# Recognition of a Mycobacterial Anti-Sigma Factor Antagonist by an Antibody Fv

A glutamate set the character of this site. It sat in a loop of the target, just after a helix, and two heavy-chain side chains, a histidine and a tyrosine, formed hydrogen bonds with it. Around it lay leucines, a methionine and several positively charged residues, so the surface offered both grease and charge.

The target was the anti-sigma factor antagonist of *Mycobacterium grossiae*, possibly one domain of it. Proteins of this class bind anti-sigma factors and so help to free sigma factors for transcription. Structures and outcomes alike were computed, not measured: each binding verdict is a prediction, drawn from how well the interface scored in a predicted structure.

Target: MTVLSVGGDVDLATATTLSEQIRTVLGHRPPILVLDLTDVEFLASAGLQVLVDAYRTAPSTRVAVVAAGPATRRPITMTELHQLLELYPSLDKARAALGGD

Starting antibody, heavy-chain and light-chain variable domains: VH: QVQLVESGGGLVQPGRSLRLSCAASGFSFDDSAAHWVRQVPGKGLEWVSGIFWIGDTTVYADFVKGRFTIARDNAKNSLFLQMNSLRAEDTALYYCAKHGLTDSRSYPGMYVWGQGTTVTVSS VL: AIQMTQSPSSLSASVGDRVTITCRTSQTKNIIINWYQQKPGKAPKLLIYDADYLESGVPSRFSGSGYGTDFTLTISSLQPEDFATYFCQQTGTSLSAFGQGTKVEIK

Predicted starting complex, target first:
Amino acid sequence: MTVLSVGGDVDLATATTLSEQIRTVLGHRPPILVLDLTDVEFLASAGLQVLVDAYRTAPSTRVAVVAAGPATRRPITMTELHQLLELYPSLDKARAALGGD
Amino acid sequence: QVQLVESGGGLVQPGRSLRLSCAASGFSFDDSAAHWVRQVPGKGLEWVSGIFWIGDTTVYADFVKGRFTIARDNAKNSLFLQMNSLRAEDTALYYCAKHGLTDSRSYPGMYVWGQGTTVTVSS
Amino acid sequence: AIQMTQSPSSLSASVGDRVTITCRTSQTKNIIINWYQQKPGKAPKLLIYDADYLESGVPSRFSGSGYGTDFTLTISSLQPEDFATYFCQQTGTSLSAFGQGTKVEIK
Repeated sequence: MTVLSVGGDVDLATATTLSEQIRTVLGHRPPILVLDLTDVEFLASAGLQVLVDAYRTAPSTRVAVVAAGPATRRPITMTELHQLLELYPSLDKARAALGGD
Repeated sequence: QVQLVESGGGLVQPGRSLRLSCAASGFSFDDSAAHWVRQVPGKGLEWVSGIFWIGDTTVYADFVKGRFTIARDNAKNSLFLQMNSLRAEDTALYYCAKHGLTDSRSYPGMYVWGQGTTVTVSS
Repeated sequence: AIQMTQSPSSLSASVGDRVTITCRTSQTKNIIINWYQQKPGKAPKLLIYDADYLESGVPSRFSGSGYGTDFTLTISSLQPEDFATYFCQQTGTSLSAFGQGTKVEIK
């Protein structure tokens, strides 16, 4: 299980950097990638696009997202992307659900 | 002012097909998820299908999978539900519903519902 | 199939009463619970999303709580405009389902 921790603002100005980091990690073909958004302060639509692109472009990798606060969980649930993304309230809960694989 | 208007309902025999339409005004289908939800008169709500603004990803309730197809036409600002192999239990008022926001600082304006279109499947 | 069990199916209450409606799901992981209000002849209106986040424009007397499999909608002091049918909705990975509804009637 590979964990990528994200912090600060995820918006149009920063989304490309995050997308490149995700692409690098996915290039190693991990069985599980967890995108930990715990420290993200703001998640704009450009950031939502990056999350969905990770889901869509890595069919051999199980992509999960950790988001609990209003800055991250609300944008995901209000756009109903939680129906596509595996969403967890904490890294501990994601580890438990994904079997520590 | 935002509105959703459903059309295409009617009386149809079992085994036949109908195509429902939902036209949006005051906002777009290409910026949020959109859904079909049905309600049997005097009963509860049943989610039927959804389509997402990214990649036109579609999801379906198990009871309609393989029979119904959701689609979106951004040029016509419209959502569609193609219903094949209709059964009596598909008789319901069909709503379209849409979430209108993609920006976390502009959380939901409104979850917008139409007034519905009635489908009756009967011999 | 995913099942939503909503309780009670109906209740009678007076203006000013505290009303509690519960919703239980058969699924324990990766789920979001929303609450809707529906008045006769009208489309449903979203009240609460993701268990406890109040929709914009919804009065603060409405609240939601719960986690895991058990979720609650509470109206702290029932008002005349609150007599309606209430639905919970579960959404999750490739799934959405509604409870059967709770009709709140004037006593």

Residues are numbered sequentially along each chain. The glutamate is target Glu80, met by heavy-chain His35 and Tyr111. Heavy-chain Phe52 packed beside it, and light-chain Asp50 formed a salt bridge with target Arg73. Each variant below was compared with the template, meaning the best design up to that point.

## Heavy-chain p.Phe52Ser + light-chain p.Thr93Arg

Flag on p.Phe52Ser + p.Thr93Arg: possible affinity loss. In the template, heavy-chain Phe52, in CDR-H2, packed against target Glu80, Leu81, Gln83 and Leu84, whereas light-chain Thr93, in CDR-L3, only grazed its neighbours. The variant's pose was too uncertain to yield reliable contacts at either position. Serine offers little hydrophobic surface, which may have hurt beside the leucines, but the pair was not separated. The template was kept.

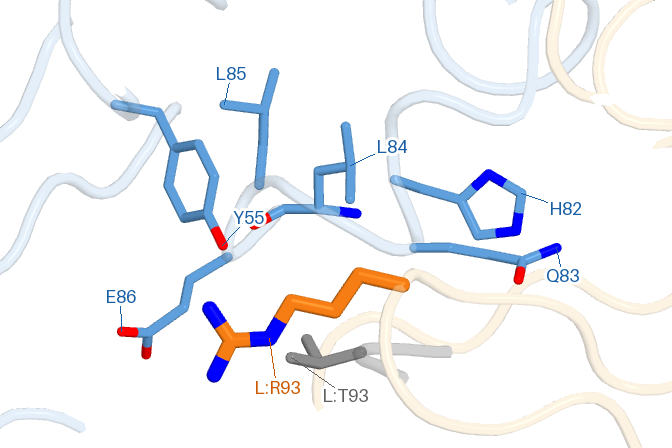
Light-chain p.Thr93Arg laid onto the earlier design's pose, with the old side chain in gray, the new one in orange and target residues, including His82, Gln83 and Glu86, in blue. These views use one predicted model apiece and draw its polar contacts as dashes; some don't hold up in repeat predictions, and the text doesn't count them.

## Heavy-chain p.His99Arg

The p.His99Arg mutation in the binder was expected to raise affinity for the target. His99, in CDR-H3, had packed on target Met78 and formed a hydrogen bond to its backbone. Arg99 kept the packing but not the hydrogen bond. Elsewhere, heavy-chain Trp53 now packed on target Leu81, and light-chain Asp50 on target Thr77. These added contacts may have offset the lost bond, though they do not fully explain the predicted gain. Arg99 entered the template.

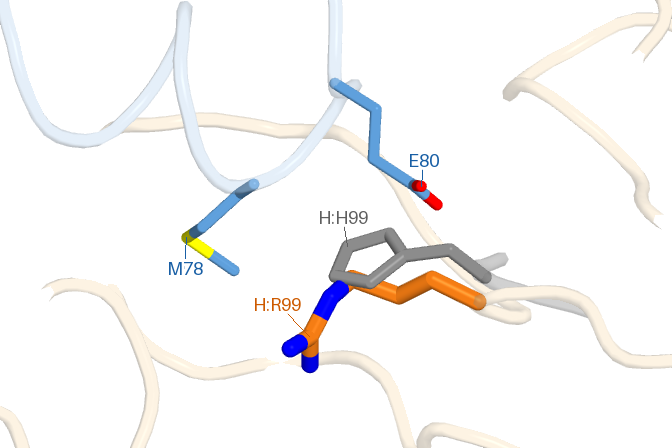
Heavy-chain p.His99Arg beside target Met78 and Glu80.

## Light-chain p.Ser94Lys

In terms of binding the target, p.Ser94Lys presumably made the binder superior to the template. Ser94, in CDR-L3, had been joined to target Gln83 by a hydrogen bond between the two backbones. Lys94 preserved that link and added a hydrogen bond to target Tyr55. The likely reason is reach: lysine's long polar side chain could meet a partner that serine's short one did not. Lys94 was carried forward.

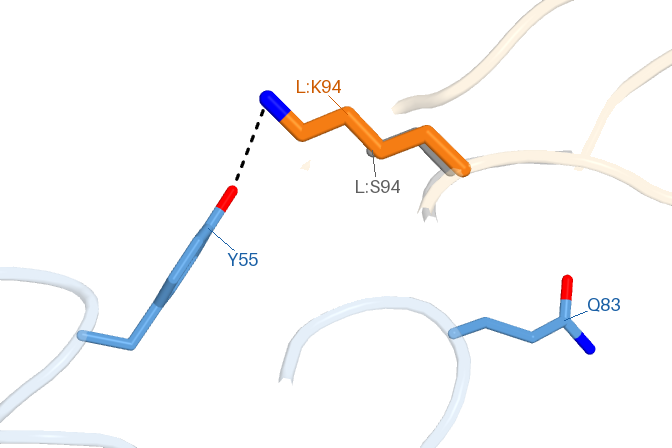
Light-chain p.Ser94Lys with target Tyr55 and Gln83.

## Heavy-chain p.Phe52Val + light-chain p.Leu95Asn

There was reason to expect that p.Phe52Val + p.Leu95Asn made binding to the target neither stronger nor weaker. Val52 still packed on target Gln83 and Leu84 but gave up Glu80, while light-chain position 95 touched Gln83 only lightly before and after. Heavy-chain Trp53 gained packing on target Leu48 and Val52 and a hydrogen bond to Gln49. Against that, heavy-chain Tyr111 lost its hydrogen bond to Glu80, Arg99 lost one to the Met78 backbone, and Ile54 lost its packing on Val52. Valine is smaller than phenylalanine but still hydrophobic, which may be why the exchange was tolerated. Neither mutation was adopted.

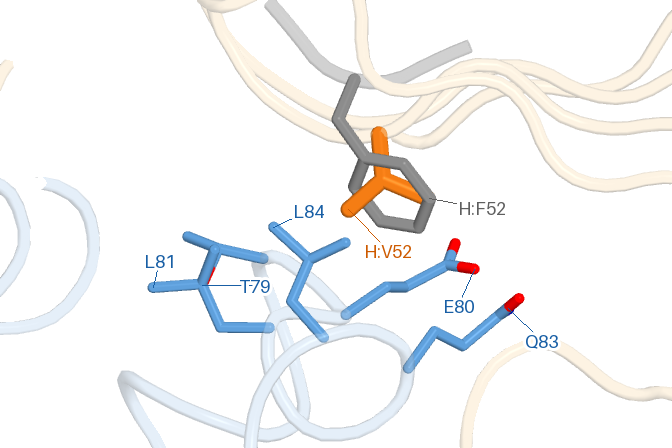
Heavy-chain p.Phe52Val among target residues Glu80, Leu81, Gln83 and Leu84.

## Heavy-chain p.Arg105Phe + light-chain p.Lys29Asp

Incorporating p.Arg105Phe + p.Lys29Asp was predicted to boost affinity. In CDR-H3, Arg105 had packed on target Phe42; Phe105 instead packed on Ser45, Leu48, Pro75, Met78 and Thr79. In CDR-L1, Lys29 had stood near target Arg62, a like charge, and Asp29 formed a salt bridge with target Lys93. Two smaller contacts disappeared: heavy-chain Ile54 with Gln49, and the Arg99 hydrogen bond to the Met78 backbone. Both new side chains looked plausible for their surroundings, but this variant alone could not divide the credit. Both mutations joined the template.

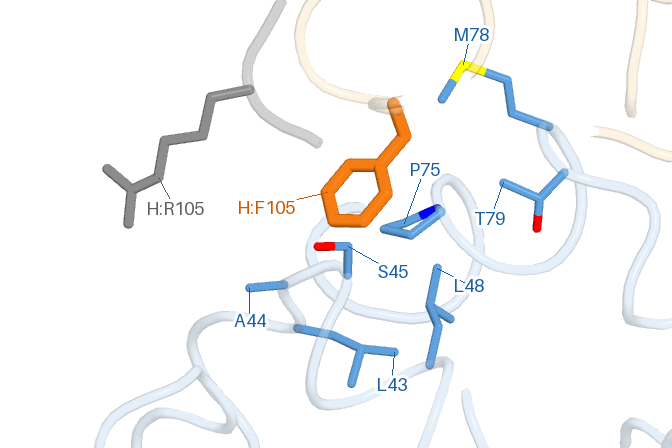
Heavy-chain p.Arg105Phe, with the old binder laid onto the new pose, near target Ser45, Leu48, Met78 and Thr79.

## Heavy-chain p.Gly55Asp

Flag on p.Gly55Asp: possible no-op for affinity. Gly55, in CDR-H2, had made only slight contact with target Arg56. Asp55 packed on that arginine and formed a salt bridge with it. Heavy-chain Arg99 also regained its hydrogen bond to the Met78 backbone, while light-chain Asn30 lost its packing on target Tyr88. The new charge pair may have repaid little more than the cost of stripping water from both partners. Gly55 stayed in the template.

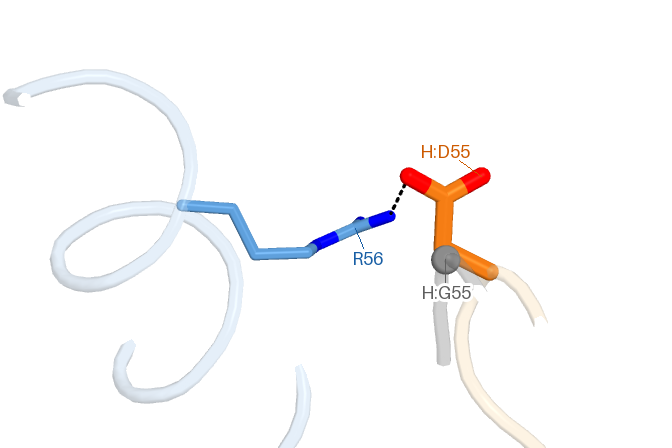
Heavy-chain p.Gly55Asp facing target Arg56.

## Heavy-chain p.Phe105Arg

The p.Phe105Arg mutation in the binder was expected to leave affinity for the target intact. It restored the starting residue at this position while light-chain Asp29 remained. Phe105's packing on Ser45, Leu48, Pro75, Met78 and Thr79 vanished, and Arg105 found no steady partner on the target. Losing so much contact without a predicted penalty suggests that Lys29Asp, rather than Arg105Phe, accounted for most of the earlier predicted gain. Phe105 was retained.

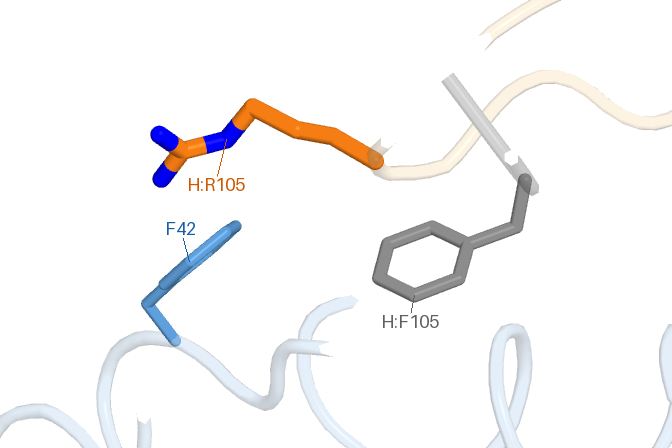
Heavy-chain p.Phe105Arg, with the old binder laid onto the new pose, near target Phe42.

## Heavy-chain p.Gly55Asp + p.Thr57Glu

In terms of binding the target, p.Gly55Asp + p.Thr57Glu presumably made the binder on par with the template. Asp55 again packed on target Arg56 and formed a salt bridge with it. Thr57, also in CDR-H2, had packed on target Tyr55 and Leu84; Glu57 kept both contacts and added a hydrogen bond to Tyr55. Two acids close to one arginine may have been partly redundant. The template did not change.

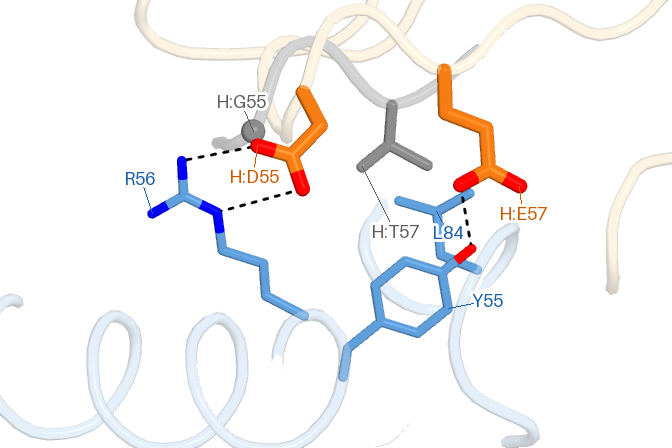
Heavy-chain p.Gly55Asp and p.Thr57Glu with target Tyr55, Arg56 and Leu84.

## Heavy-chain p.Thr57Glu

There was reason to expect that p.Thr57Glu made binding to the target neither stronger nor weaker. With Gly55 in place, Glu57 itself formed the salt bridge with target Arg56 and still packed on Tyr55 and Leu84. Heavy-chain Arg99 regained its hydrogen bond to the Met78 backbone, and Phe105 lost contact with Ser45. The opposite charges suited each other, yet the modelled pairing brought no clear predicted advantage. Thr57 remained.

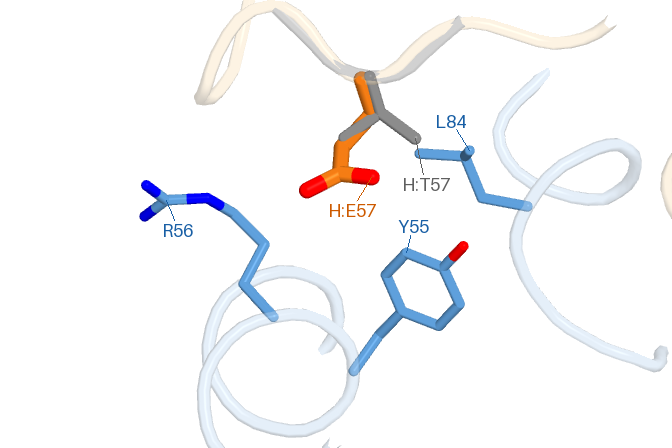
Heavy-chain p.Thr57Glu with target Tyr55, Arg56 and Leu84.

## Heavy-chain p.Pro108Phe

Incorporating p.Pro108Phe was predicted not to alter affinity. Pro108, in CDR-H3, had packed on target Met78, and Phe108 extended that packing to Arg74. Heavy-chain Ile54 regained target Gln49, and light-chain Thr93 gained a hydrogen bond to the Leu85 backbone, while light-chain Asn30 lost Tyr88. The larger aromatic surface was accommodated, but the contacts do not show why it brought no benefit. Pro108 was kept.

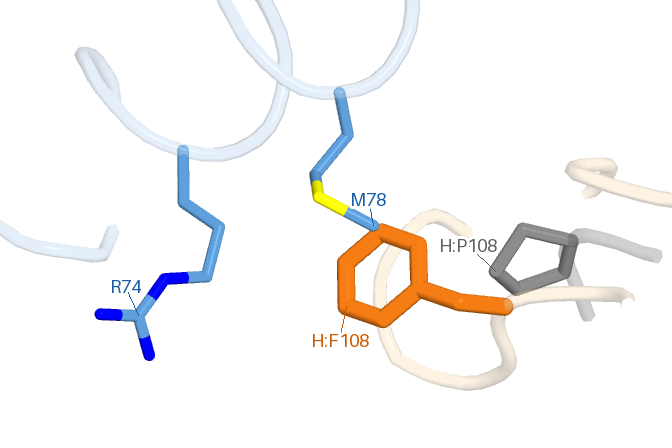
Heavy-chain p.Pro108Phe beside target Arg74 and Met78.

## Heavy-chain p.Phe105Val + light-chain p.Ile32Lys

Flag on p.Phe105Val + p.Ile32Lys: possible affinity loss. Val105 kept only target Leu48 and Thr79 from phenylalanine's wider set. Lys32, in CDR-L1, still packed on target Thr77 and His82, as Ile32 had. New contacts appeared elsewhere, including a hydrogen bond from light-chain Tyr49 to target Arg74. Because arginine at heavy-chain 105 had been tolerated, suspicion falls on the charged lysine replacing a hydrophobic residue, but neither mutation was tested alone. Both were dropped.

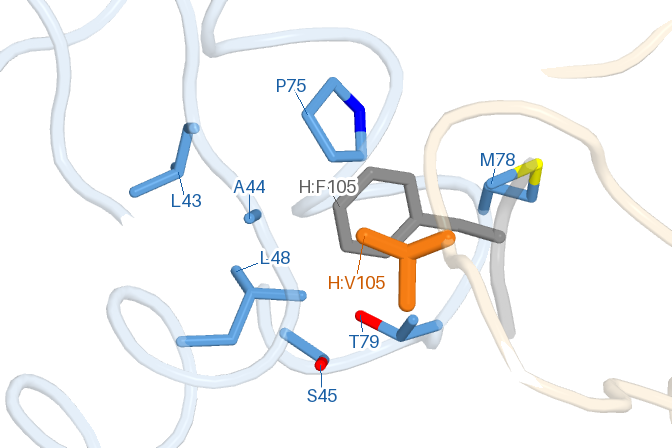
Heavy-chain p.Phe105Val near target Leu48, Pro75, Met78 and Thr79.

## Light-chain p.Asp50Ser

The p.Asp50Ser mutation in the binder was expected to lower affinity for the target. Asp50, in CDR-L2, had formed salt bridges with target Arg73 and Arg74, along with a hydrogen bond to Thr77 and packing against it. Ser50 retained only the hydrogen bond. A new one, from light-chain Thr93 to the Leu85 backbone, evidently did not compensate. Serine is neutral, so losing the charge pairing is the likely reason. Asp50 stayed.

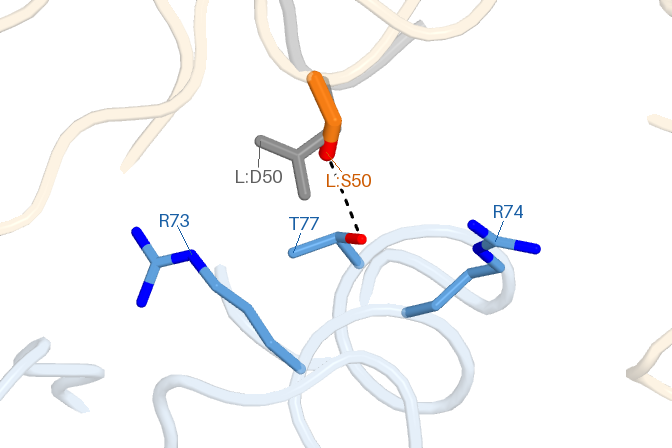
Light-chain p.Asp50Ser with target Arg73, Arg74 and Thr77.

## Heavy-chain p.Thr57Ile + p.Arg99Tyr

In terms of binding the target, p.Thr57Ile + p.Arg99Tyr presumably made the binder inferior to the template. Ile57 kept target Tyr55 and Leu84 and added Arg56; Tyr99 packed on Met78, which Arg99 had only skimmed. The losses lay elsewhere: heavy-chain Pro108 left Met78, and light-chain Thr93 left Glu86. The local contacts looked fuller, so they do not explain the predicted decline, and neither mutation can be blamed separately. The template stood.

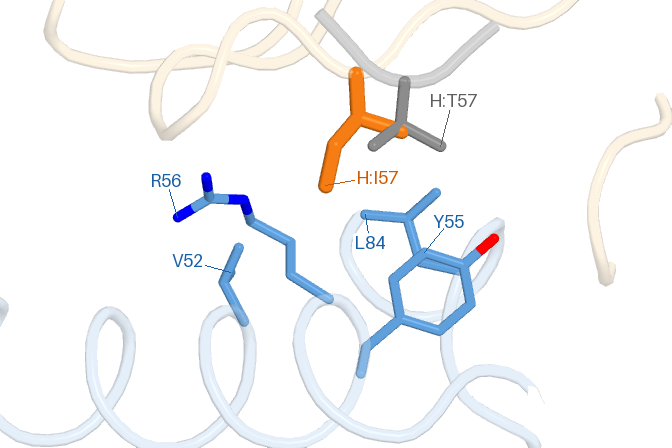
Heavy-chain p.Thr57Ile near target Val52, Tyr55, Arg56 and Leu84.

## Light-chain p.Thr91Pro

There was reason to expect that p.Thr91Pro made binding to the target weaker. The side chain of Thr91, in CDR-L3, had formed a hydrogen bond to target His82 while packing on His82 and Gln83. Pro91 made a hydrogen bond to His82 through its backbone but lost Gln83. Light-chain Ile32 also lost Thr77, despite small gains in the heavy chain. Proline has no polar side-chain group to replace threonine's hydroxyl, a probable cause. Thr91 was retained.

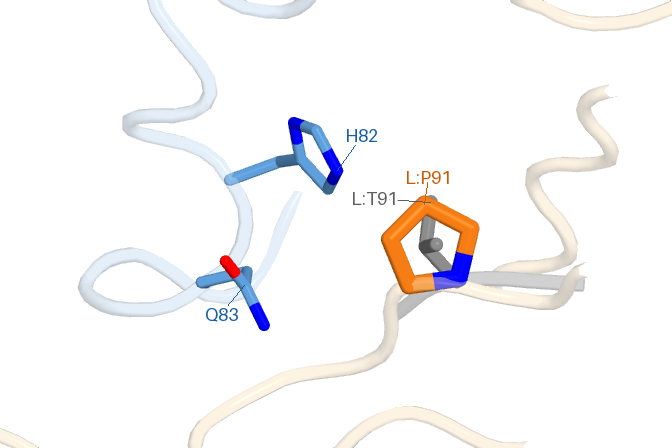
Light-chain p.Thr91Pro with target His82 and Gln83.

## Heavy-chain p.Gly55Thr + light-chain p.Asp50Tyr

Incorporating p.Gly55Thr + p.Asp50Tyr was predicted to reduce affinity severely. Gly55 had made little contact, whereas Asp50 had held Arg73, Arg74 and Thr77. The model gave no trustworthy placement for either new side chain. Tyrosine cannot supply aspartate's negative charge, and since Asp50Ser alone also ranked lower, the loss of Asp50 probably contributed. The share due to Thr55 is unknown. Neither mutation was kept.

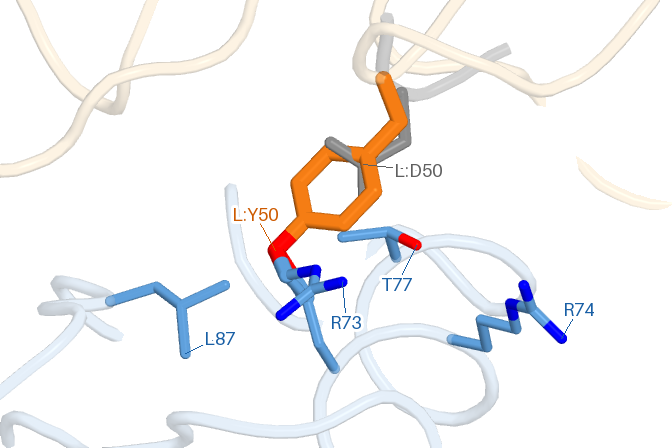
Light-chain p.Asp50Tyr near target Arg73, Arg74, Thr77 and Leu87.

## Heavy-chain p.Thr57Glu + light-chain p.Ile31Ser

Flag on p.Thr57Glu + p.Ile31Ser: possible affinity gain. Glu57 packed on target Tyr55, Arg56 and Leu84 and formed a salt bridge with Arg56. Light-chain position 31, in CDR-L1, touched target Arg73 only faintly before and after. Heavy-chain Ile54 regained Gln49, Tyr111 packed on Glu80, and light-chain Tyr53 packed on Met78. Thr57Glu alone had made no clear difference, so the predicted gain may have come from Ile31Ser or from the combination; the contacts do not decide between them. Both mutations were adopted.

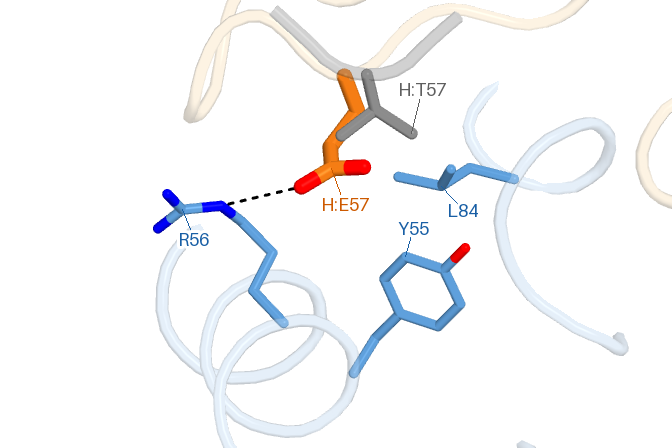
Heavy-chain p.Thr57Glu with target Tyr55, Arg56 and Leu84.

## The Final Complex

This last variant was the overall best, and it was predicted to bind far better than the starting antibody. It carried heavy-chain Glu57, Arg99 and Phe105 and light-chain Asp29, Ser31 and Lys94.

Final antibody, heavy-chain and light-chain variable domains: VH: QVQLVESGGGLVQPGRSLRLSCAASGFSFDDSAAHWVRQVPGKGLEWVSGIFWIGDETVYADFVKGRFTIARDNAKNSLFLQMNSLRAEDTALYYCAKRGLTDSFSYPGMYVWGQGTTVTVSS VL: AIQMTQSPSSLSASVGDRVTITCRTSQTDNSIINWYQQKPGKAPKLLIYDADYLESGVPSRFSGSGYGTDFTLTISSLQPEDFATYFCQQTGTKLSAFGQGTKVEIK

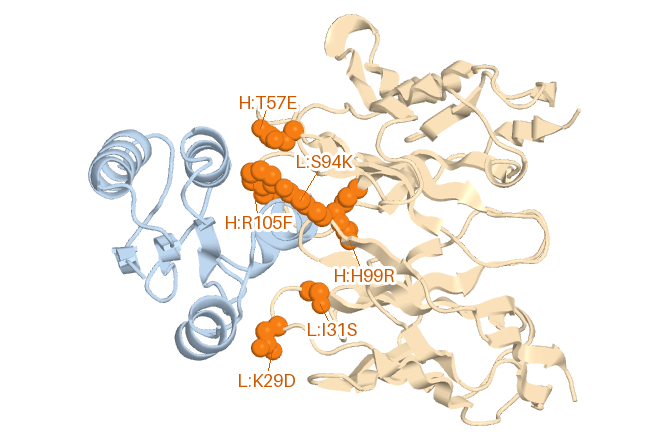
The whole final complex, with the target in pale blue, the binder in pale orange and the side chains that differ from the start as orange spheres.

## What This Target Wants from a Binder

The predictions favored a binder that matched charge to charge around a hydrophobic middle. The clearest need was an acid at light-chain 50, facing target Arg73 and Arg74: serine alone was predicted to weaken binding, and tyrosine was part of the worst-ranked pair. Light-chain 91 favored threonine, with its polar side chain near His82, over proline. Light-chain 94 favored a long polar side chain such as lysine, able to reach Tyr55.

At light-chain 29, aspartate suited target Lys93 and probably explained much of its pair's predicted gain. Heavy-chain 99 favored arginine over histidine; tyrosine ranked lower only as part of a pair.

Heavy-chain 52 appeared to want a hydrophobic side chain. Valine was tolerated, whereas serine belonged to a poorer pair, so that lesson remains provisional. A hydrophobic residue also seemed the safer choice at light-chain 32. Heavy-chain His35 and Tyr111, which engaged Glu80, were never varied, and keeping them is a reasonable default rather than a tested rule.

Other positions were forgiving. Heavy-chain 105 accepted phenylalanine or arginine, 108 proline or phenylalanine, and 55 glycine or aspartate. Glutamate at heavy-chain 57 was neutral alone and favorable only alongside light-chain Ser31. What to avoid, then, is removing the acid that faces the arginines, or assuming that every added contact, even a salt bridge, will improve predicted binding.